# Editing a minibinder against a helix-turn-helix XRE-family like protein

The target, a helix-turn-helix XRE-family like protein: MTTYYVTADLDRAPTEQETKEIGVPHAKIFLGRVKAIICADSIKDACARGRKCIEGCIQEGRTISNVGCMPVADAKKLGDDEIYKGYPTTTWLLYYRLKSGMTQAELSKKSGIYIRQIQKVESGEIETGNMAAKTLFALADALGVDISELL

The starting binder, 71 residues long: YNENYDALELPVLYKGREFEVIVYKDGDYFVGIVSDENGKELLRERLDRKKYPNFKEAVDYALDAAIPYMQ

Computed backbone of the complex, before any changes:
């Protein structure tokens, strides 16, 4: 069981009236990016539970986007500002690709790994620990990182 | 609080000022904490989870209880 940060952007900025409003039910406006802490056995479970928890707590009619999920230990290596920059998933492959400035298509071309597989890894559909070593090495080499950074 | 608990952290705007509400599970309780923009703790409440069974109810209670201190 691992502790995860689950983060999400709220759908809009507050209105001018909402920033000045005084009525209790309408004055409490959740801002920017919100964070849940979820203890779970997998990143997929943590993300699902954290998303549901956040969605249950925001004002009616509000939605979330850019949901990220990352182990607390890994997030602390990056600092709180990196968590709040809105990495949409919490896999290390997604993080290093975004940091490198490559699109998924560019990483696919450089690594020789099919774009659909890159998409599945970055979404958390495929766990990196279950991938062939050749695939992980190709992705790590294309990103200029050690293979351990993707695990 | 301890990052080994299930928790929720929400930034809040009230009357043009920023606050933070934190709710975490601690056994049979939620603990709700509201802080001002400088990190000063304004409110801390323990909420029986039989009475406040989910994060939304705990957040709503903590914010409502903190309003007298959020001037």
């Amino acid at each position: 069981m691992t502790t995860y940060y689950v983060t999400a952007d709220l759908d809009r900025a507050p209105t001018e009236q909402e920033t000045k409003e005084i009525g209790v039910p309408h004055a409490k406006i959740f801002l920017g990016r919100v964070k849940a802490i979820i203890c779970a056995d997998s990143i997929k479970d943590a993300c699902a539970r954290g998303r549901k928890c956040i969605e249950g707590c925001i004002q009616e009619g509000r939605t979330i986007s850019n949901v990220g999920c990352m182990p607390v230990a890994d997030a602390k290596k990056l600092g709180d500002d990196e968590i709040y920059k809105g990495y949409p998933t919490t896999t290390w492959l997604l993080y290093y690709r975004l940091k490198s400035g490559m699109t998924q298509a560019e990483l696919s071309k450089k690594s020789g790994i099919y774009i659909r597989q890159i998409q599945k890894v970055e979404s958390g559909e495929i766990e990196t620990g279950n991938m062939a070593a050749k695939t992980l090495f190709a992705l790590a080499d294309a990103l200029g990182v050690d293979i351990s950074e993707l695990l | 609080y301890n990052e080994n608990y299930d928790a929720l952290e929400l930034p809040v705007l009230y009357k043009g000022r920023e606050f933070e509400v934190i709710v975490y599970k601690d056994g049979d309780y939620f603990v709700g904490i509201v802080s001002d923009e400088n990190g000063k703790e304004l409110l801390r409440e323990r909420l029986d989870r039989k009475k406040y069974p989910n994060f939304k109810e705990a957040v709503d209670y903590a914010l409502d209880a903190a309003i007298p201190y959020m001037q």

## The site

The binder's first strand runs along the target, making backbone hydrogen bonds to target Ile29, Leu31, Lys35 and Ile37. Its side chains, with those of the binder's helix, cover a nonpolar surface that includes target Phe30, Val34, Cys53 and Cys57. Acidic binder residues pair with target Lys28, Lys35, Arg49 and Lys76.

All structures and binding changes here are computed predictions, not measurements. Each variant is made from, and compared with, the best design so far, called the incumbent.

## The first strand

The edit Leu8→Ile alters a binder residue that rests against target Ala36, Cys53 and Cys57. When it is applied, contact with the target is predicted to strengthen. Ile8 stays against the cysteines and trades target Ala36 for Ile54, while binder Gly16 loses a backbone hydrogen bond to target Thr19. Isoleucine branches close to the backbone, which suits a strand and may fit the target's helix better. This variant becomes the incumbent.

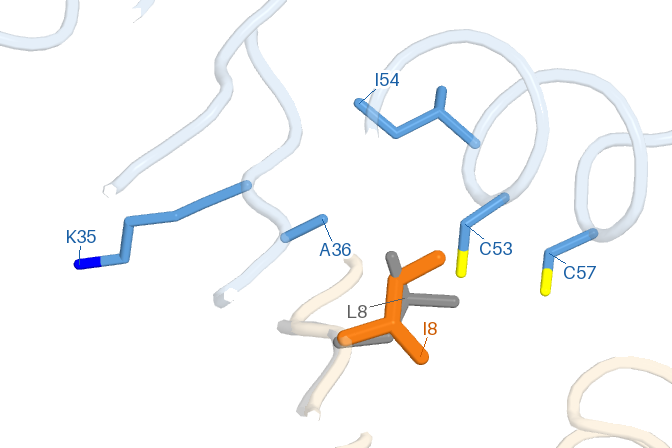
Leu8→Ile, with the old side chain in gray, the new one in orange, and target Lys35, Ala36, Cys53, Ile54 and Cys57 in blue. These views use one predicted model apiece and draw its polar contacts as dashes; the discussion ignores those that don't recur across predictions.

Tyr14→Phe removes the hydroxyl from a binder ring lying against target His26, Ala27 and Lys28. With this edit, predicted binding holds about steady. Phe14 touches only target Lys28, suggesting that the hydroxyl and the wider loop contact add little. The incumbent keeps Tyr14.

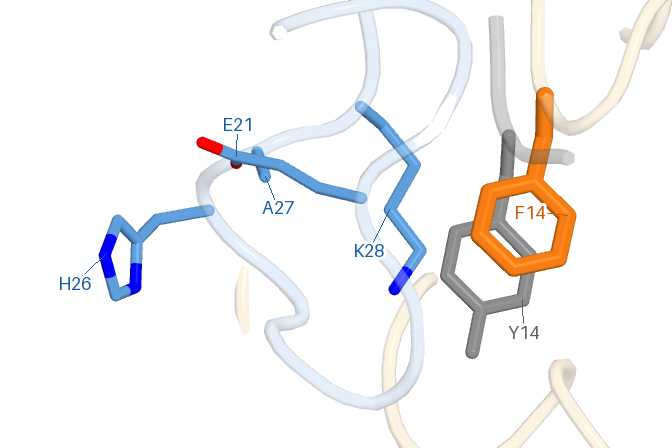
Tyr14→Phe beside target Glu21, His26, Ala27 and Lys28.

Ala7→Phe enlarges a binder residue that touches target Ile37 and hydrogen-bonds to it, backbone to backbone. The prediction is a large regression from the incumbent. The binder cannot be placed reliably, so there are no new contacts to inspect. A bulky ring may keep the strands from coming close enough to pair. Ala7 stays.

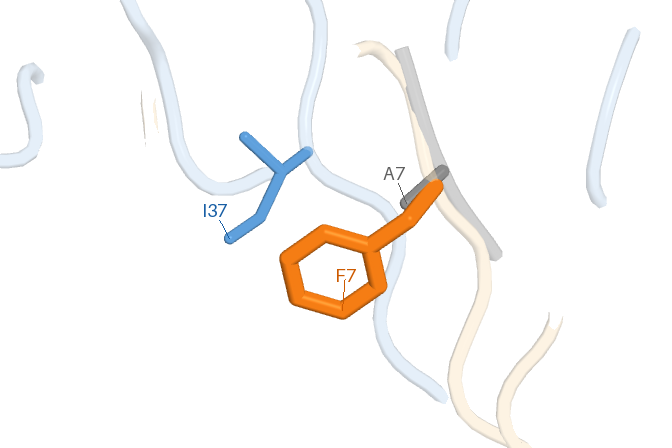
Ala7→Phe beside target Ile37.

Leu10→Tyr changes the binder side chain that covers target Phe30 and Val34. When it is applied, contact with the target is expected to weaken sharply. No dependable bound arrangement emerges. This nonpolar patch probably has trouble accommodating a rigid ring with a polar tip, and Leu10 is retained.

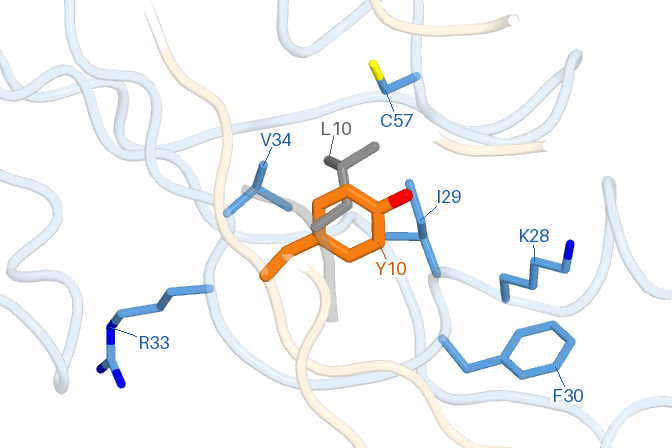
Leu10→Tyr among target Lys28, Ile29, Phe30, Arg33, Val34 and Cys57.

## The N-terminal loop and the helix

Glu3→Ala trims a binder loop residue whose contact in the incumbent is a backbone hydrogen bond to target Thr3. When the edit is introduced, predicted binding declines. Ala3 keeps that bond, so the immediate contacts do not explain the result. In the starting design, however, Glu3 reaches target Tyr5 and Lys76, which hints that its carboxylate is useful. The edit is dropped.

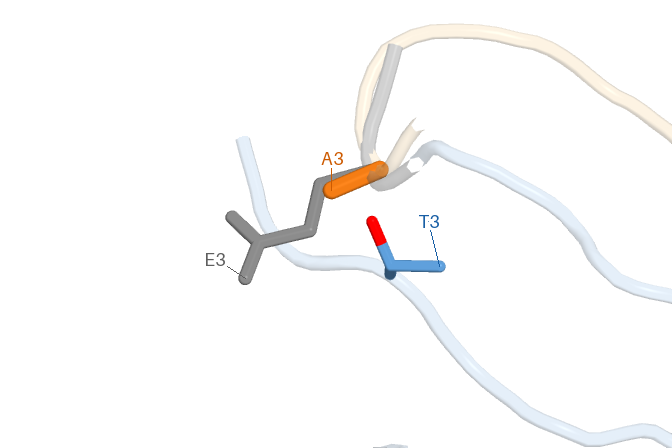
Glu3→Ala beside target Thr3.

Phe55→Tyr adds a hydroxyl to a ring on the binder's helix that leans on target Cys53. The computed result is a regression from the incumbent. Tyr55 touches the same cysteine, so the cost may come from placing a polar group in nonpolar surroundings. Phe55 stays.

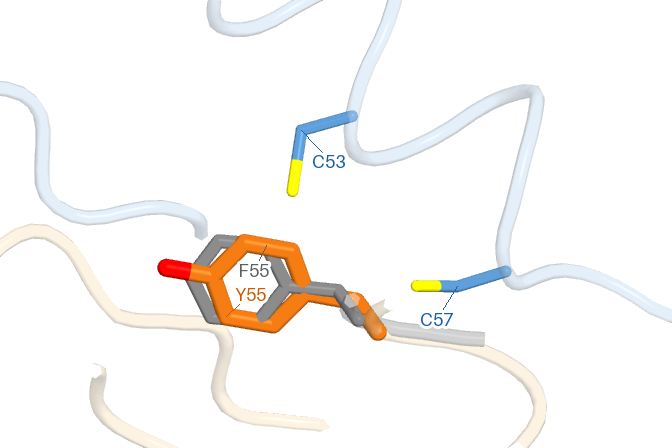
Phe55→Tyr beside target Cys53 and Cys57.

Tyr5→Gln replaces a binder loop residue that only grazes target Ile37 and Cys39. When it is applied, contact with the target is predicted to strengthen. Gln5 is just as peripheral, but its neighbors shift. Binder Glu3 gives up its backbone bond to target Thr3, settles against target Tyr5 with a hydrogen bond, and gains a salt bridge to target Lys35. Binder Tyr1 leaves target Ile37. The benefit seems indirect: removing the ring may let the loop position Glu3 better. This variant, carrying Ile8 and Gln5, becomes the incumbent.

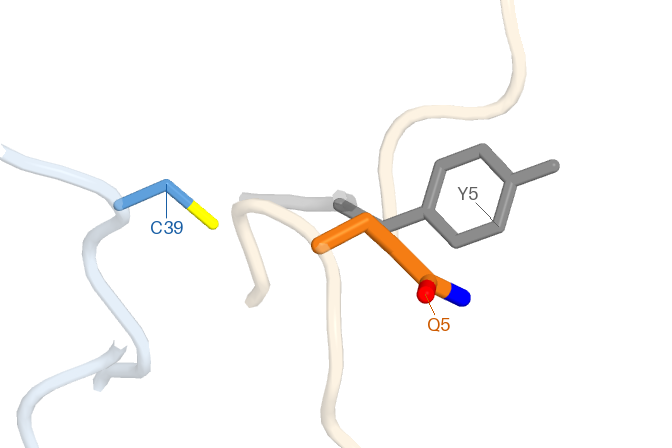
Binder Tyr5→Gln beside target Cys39.

## Across the binder's strands

Val21→Ile lengthens a side chain on the binder's second strand that just brushes target Phe30. With this edit, modelled binding is essentially unchanged. Ile21 finds no lasting contact, and binder Lys15 loses touch with target His26. The position appears too marginal for an added carbon to help, and the incumbent stands.

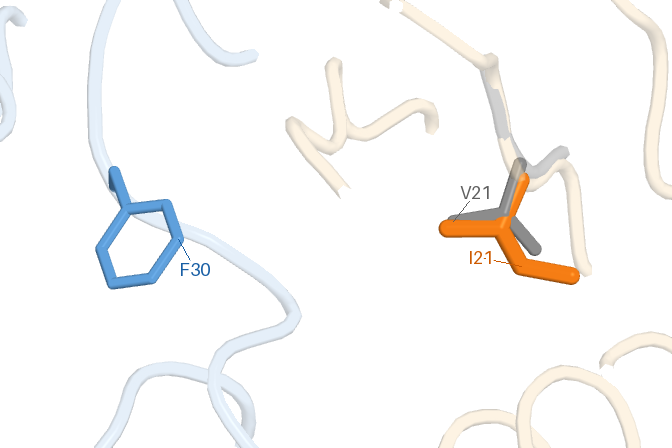
Val21→Ile beside target Phe30.

Glu9→Ala shortens a binder residue that engages target Lys35 through a backbone hydrogen bond, packing and a salt bridge. The prediction is a step back from the incumbent. Ala9 keeps the backbone bond and packing but cannot form the salt bridge. Binder Glu3 also loses its bridge to target Lys35 and its packing against target Tyr5, although binder Tyr1 returns to target Ile37. Leaving the lysine without acidic partners is the likely cost, and Glu9 stays.

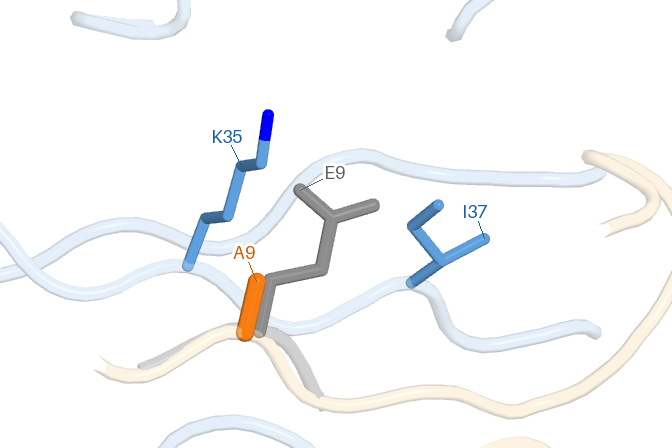
Glu9→Ala beside target Lys35 and Ile37.

Glu9→Asp keeps the charge that pairs with target Lys35 but puts it on a shorter side chain. When it is applied, contact with the target is expected to weaken. Asp9 makes the same kinds of contact, salt bridge included, so these do not account for the decline. Glutamate's longer reach or greater compatibility with a strand may matter. The incumbent is unchanged.

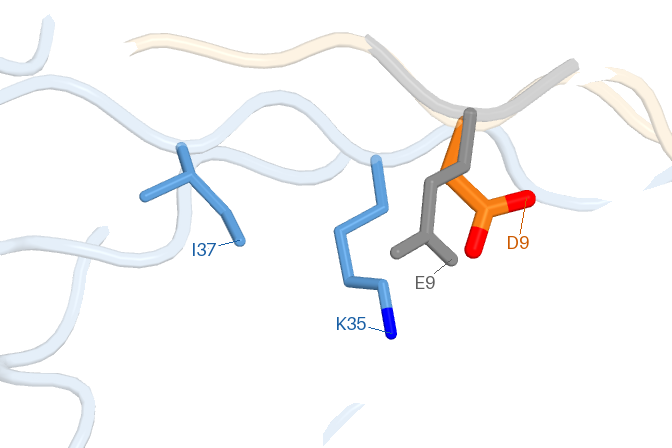
Glu9→Asp beside target Lys35 and Ile37.

Pro11→Glu replaces a binder residue that nestles against target Arg33 and Val34 and shares a backbone hydrogen bond with target Leu31. When it is introduced, predicted binding declines. Glu11 keeps the backbone bond but loses the packing, and forms no salt bridge with the arginine. Binder Glu9 gains contact with target Ile37, while binder Glu3 parts from target Lys35 and Ile37, and binder Lys56 from target Cys57. Proline's compact ring probably fits this surface better than a flexible acid does, and it is retained.

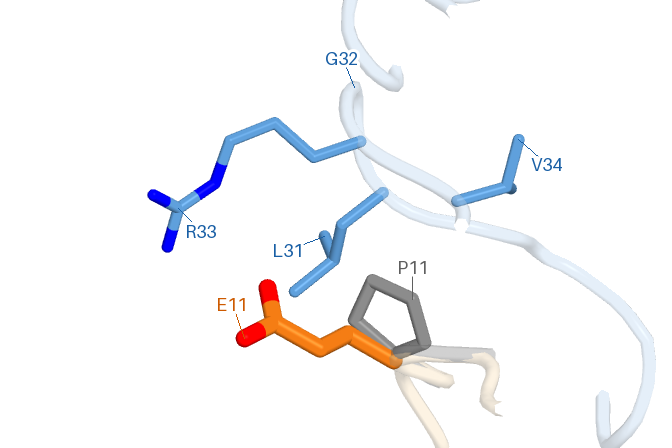
Pro11→Glu beside target Leu31, Gly32, Arg33 and Val34.

## Along the helix

Phe55→Leu exchanges the binder ring on target Cys53 for a smaller, branched side chain. The computed result is a large regression. Leu55 touches target Cys57 instead. Binder Lys56 loses target Gly56, and binder Glu3 loses target Lys35 and Ile37, though binder Tyr1 picks up the latter. Taken with the tyrosine variant, this suggests a need for a ring of phenylalanine's size and shape with no polar tip. The edit is dropped.

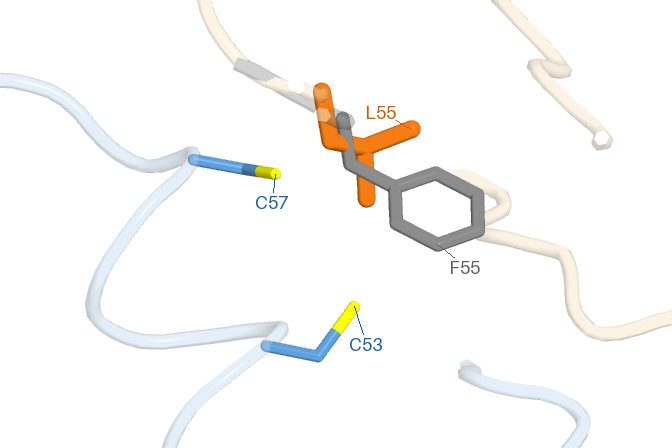
Phe55→Leu beside target Cys53 and Cys57.

Asp64→Thr neutralizes a binder residue that forms a salt bridge with target Lys28. When it is applied, contact with the target is predicted to weaken. Thr64 hydrogen-bonds to the backbone of target Gly23 and touches target Val24. However, binder Val12 loses target Lys28 and Phe30, and binder Pro11 loses its backbone bond to target Leu31. The salt bridge may help seat the strand in a way the new contacts cannot. Asp64 stays.

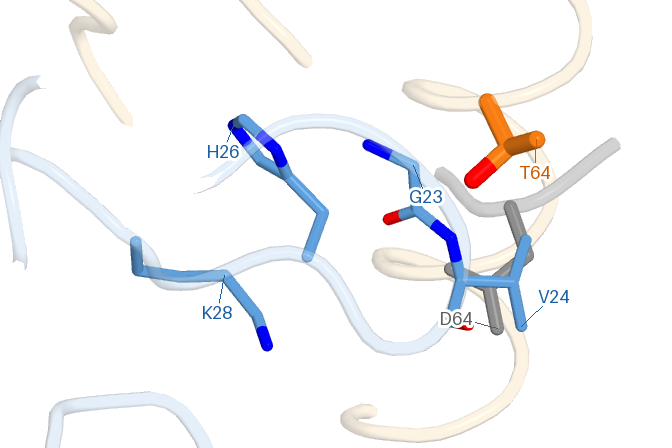
Asp64→Thr among target Gly23, Val24, His26 and Lys28.

## The loop near the target's N terminus

Asn4→Tyr puts a ring on a binder residue that only skims target Thr3 and Cys39. With this edit, predicted binding declines. Tyr4 makes glancing contact with target Thr3, while binder Glu3 loses its hold on target Tyr5 and Lys35. The added bulk appears to disturb its neighbor and offer little in return. Asn4 is retained.

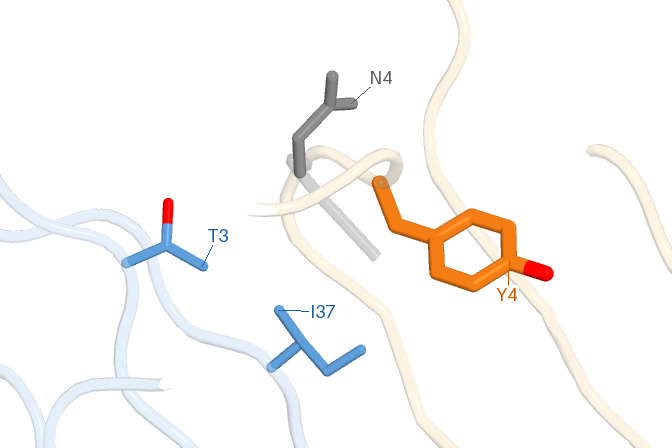
Asn4→Tyr beside target Thr3 and Ile37.

Glu3→Trp replaces a binder residue that now hydrogen-bonds to target Tyr5, lies against that ring and target Ile37, and forms salt bridges with target Lys35 and Lys76. The prediction is a regression from the incumbent. Trp3 touches target Ile37 and makes a backbone hydrogen bond to target Thr3, but loses the tyrosine and lysines. Elsewhere, binder Asp6 gains target Ile38 and binder Lys15 loses target His26. Aromatic surface seems a poor substitute for the polar network, and Glu3 stays.

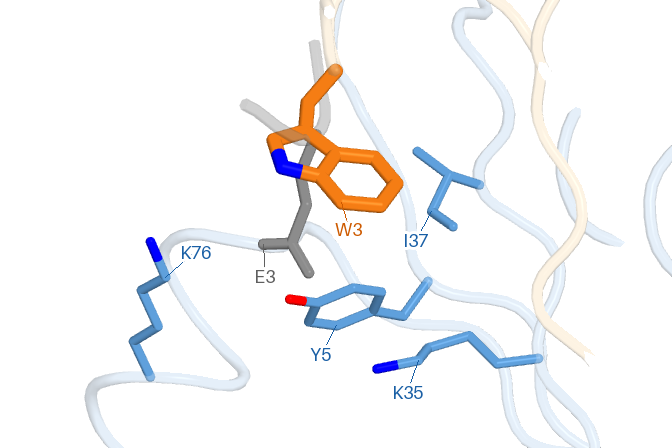
Glu3→Trp among target Tyr5, Lys35, Ile37 and Lys76.

Glu3→Asp shortens the acid that links target Tyr5, Lys35, Ile37 and Lys76. When it is applied, contact with the target is expected to weaken. Asp3 keeps the bridge to target Lys76 and touches target Ile37 and Val72, but misses target Tyr5 and Lys35. Binder Tyr1 regains target Ile37, and binder Lys15 loses target His26. The position probably needs length as well as charge. The incumbent stands.

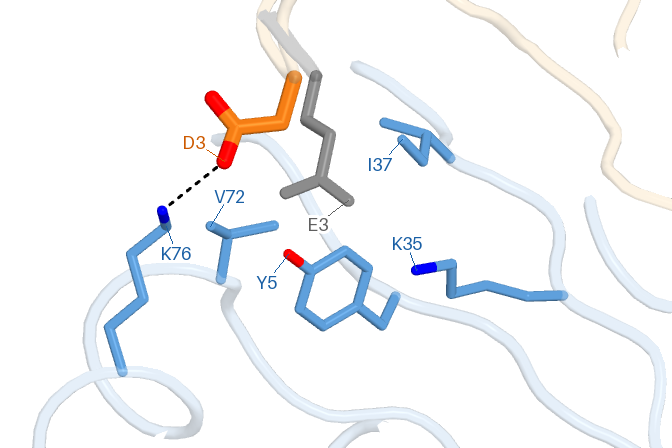
Glu3→Asp among target Tyr5, Lys35, Ile37, Val72 and Lys76.

## The whole interface

The best design carries Leu8→Ile and Tyr5→Gln. Its interface is modelled with confidence, and its predicted binding is far better than that of the starting design.

Its sequence: YNENQDAIELPVLYKGREFEVIVYKDGDYFVGIVSDENGKELLRERLDRKKYPNFKEAVDYALDAAIPYMQ

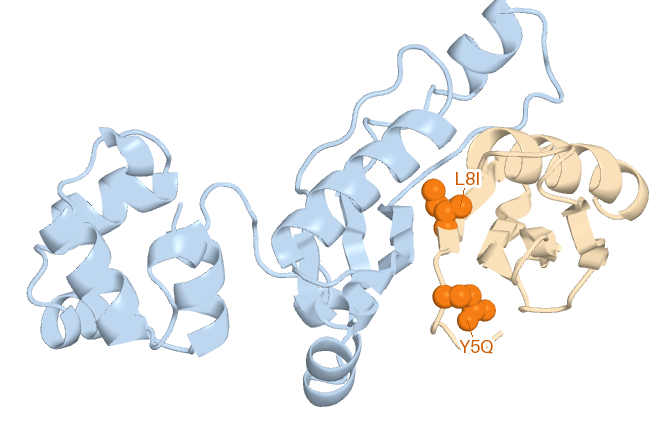
The final complex, with the target in pale blue, the binder in pale orange, and the side chains from Leu8→Ile and Tyr5→Gln as orange spheres.

The predictions favor a binder strand that pairs with the target's backbone and presents closely fitted nonpolar side chains: a small Ala7 at target Ile37, a branched Ile8 against the target's helix, Leu10 over target Phe30 and Val34, and Pro11 beside target Arg33. On the binder's helix, they favor the plain aromatic ring of Phe55 at target Cys53.

Around this core they favor acids facing lysines: binder Asp64 with target Lys28, binder Glu9 with target Lys35, and binder Glu3 with target Lys35 and Lys76. Glutamate is preferred to aspartate at binder positions 3 and 9, and amide side chains to tyrosine at 4 and 5. Binder positions 14 and 21 tolerate the conservative edits tried. The predictions argue against removing those acids or putting one in place of Pro11, and most strongly against bulky rings at binder positions 7 and 10 or leucine at 55.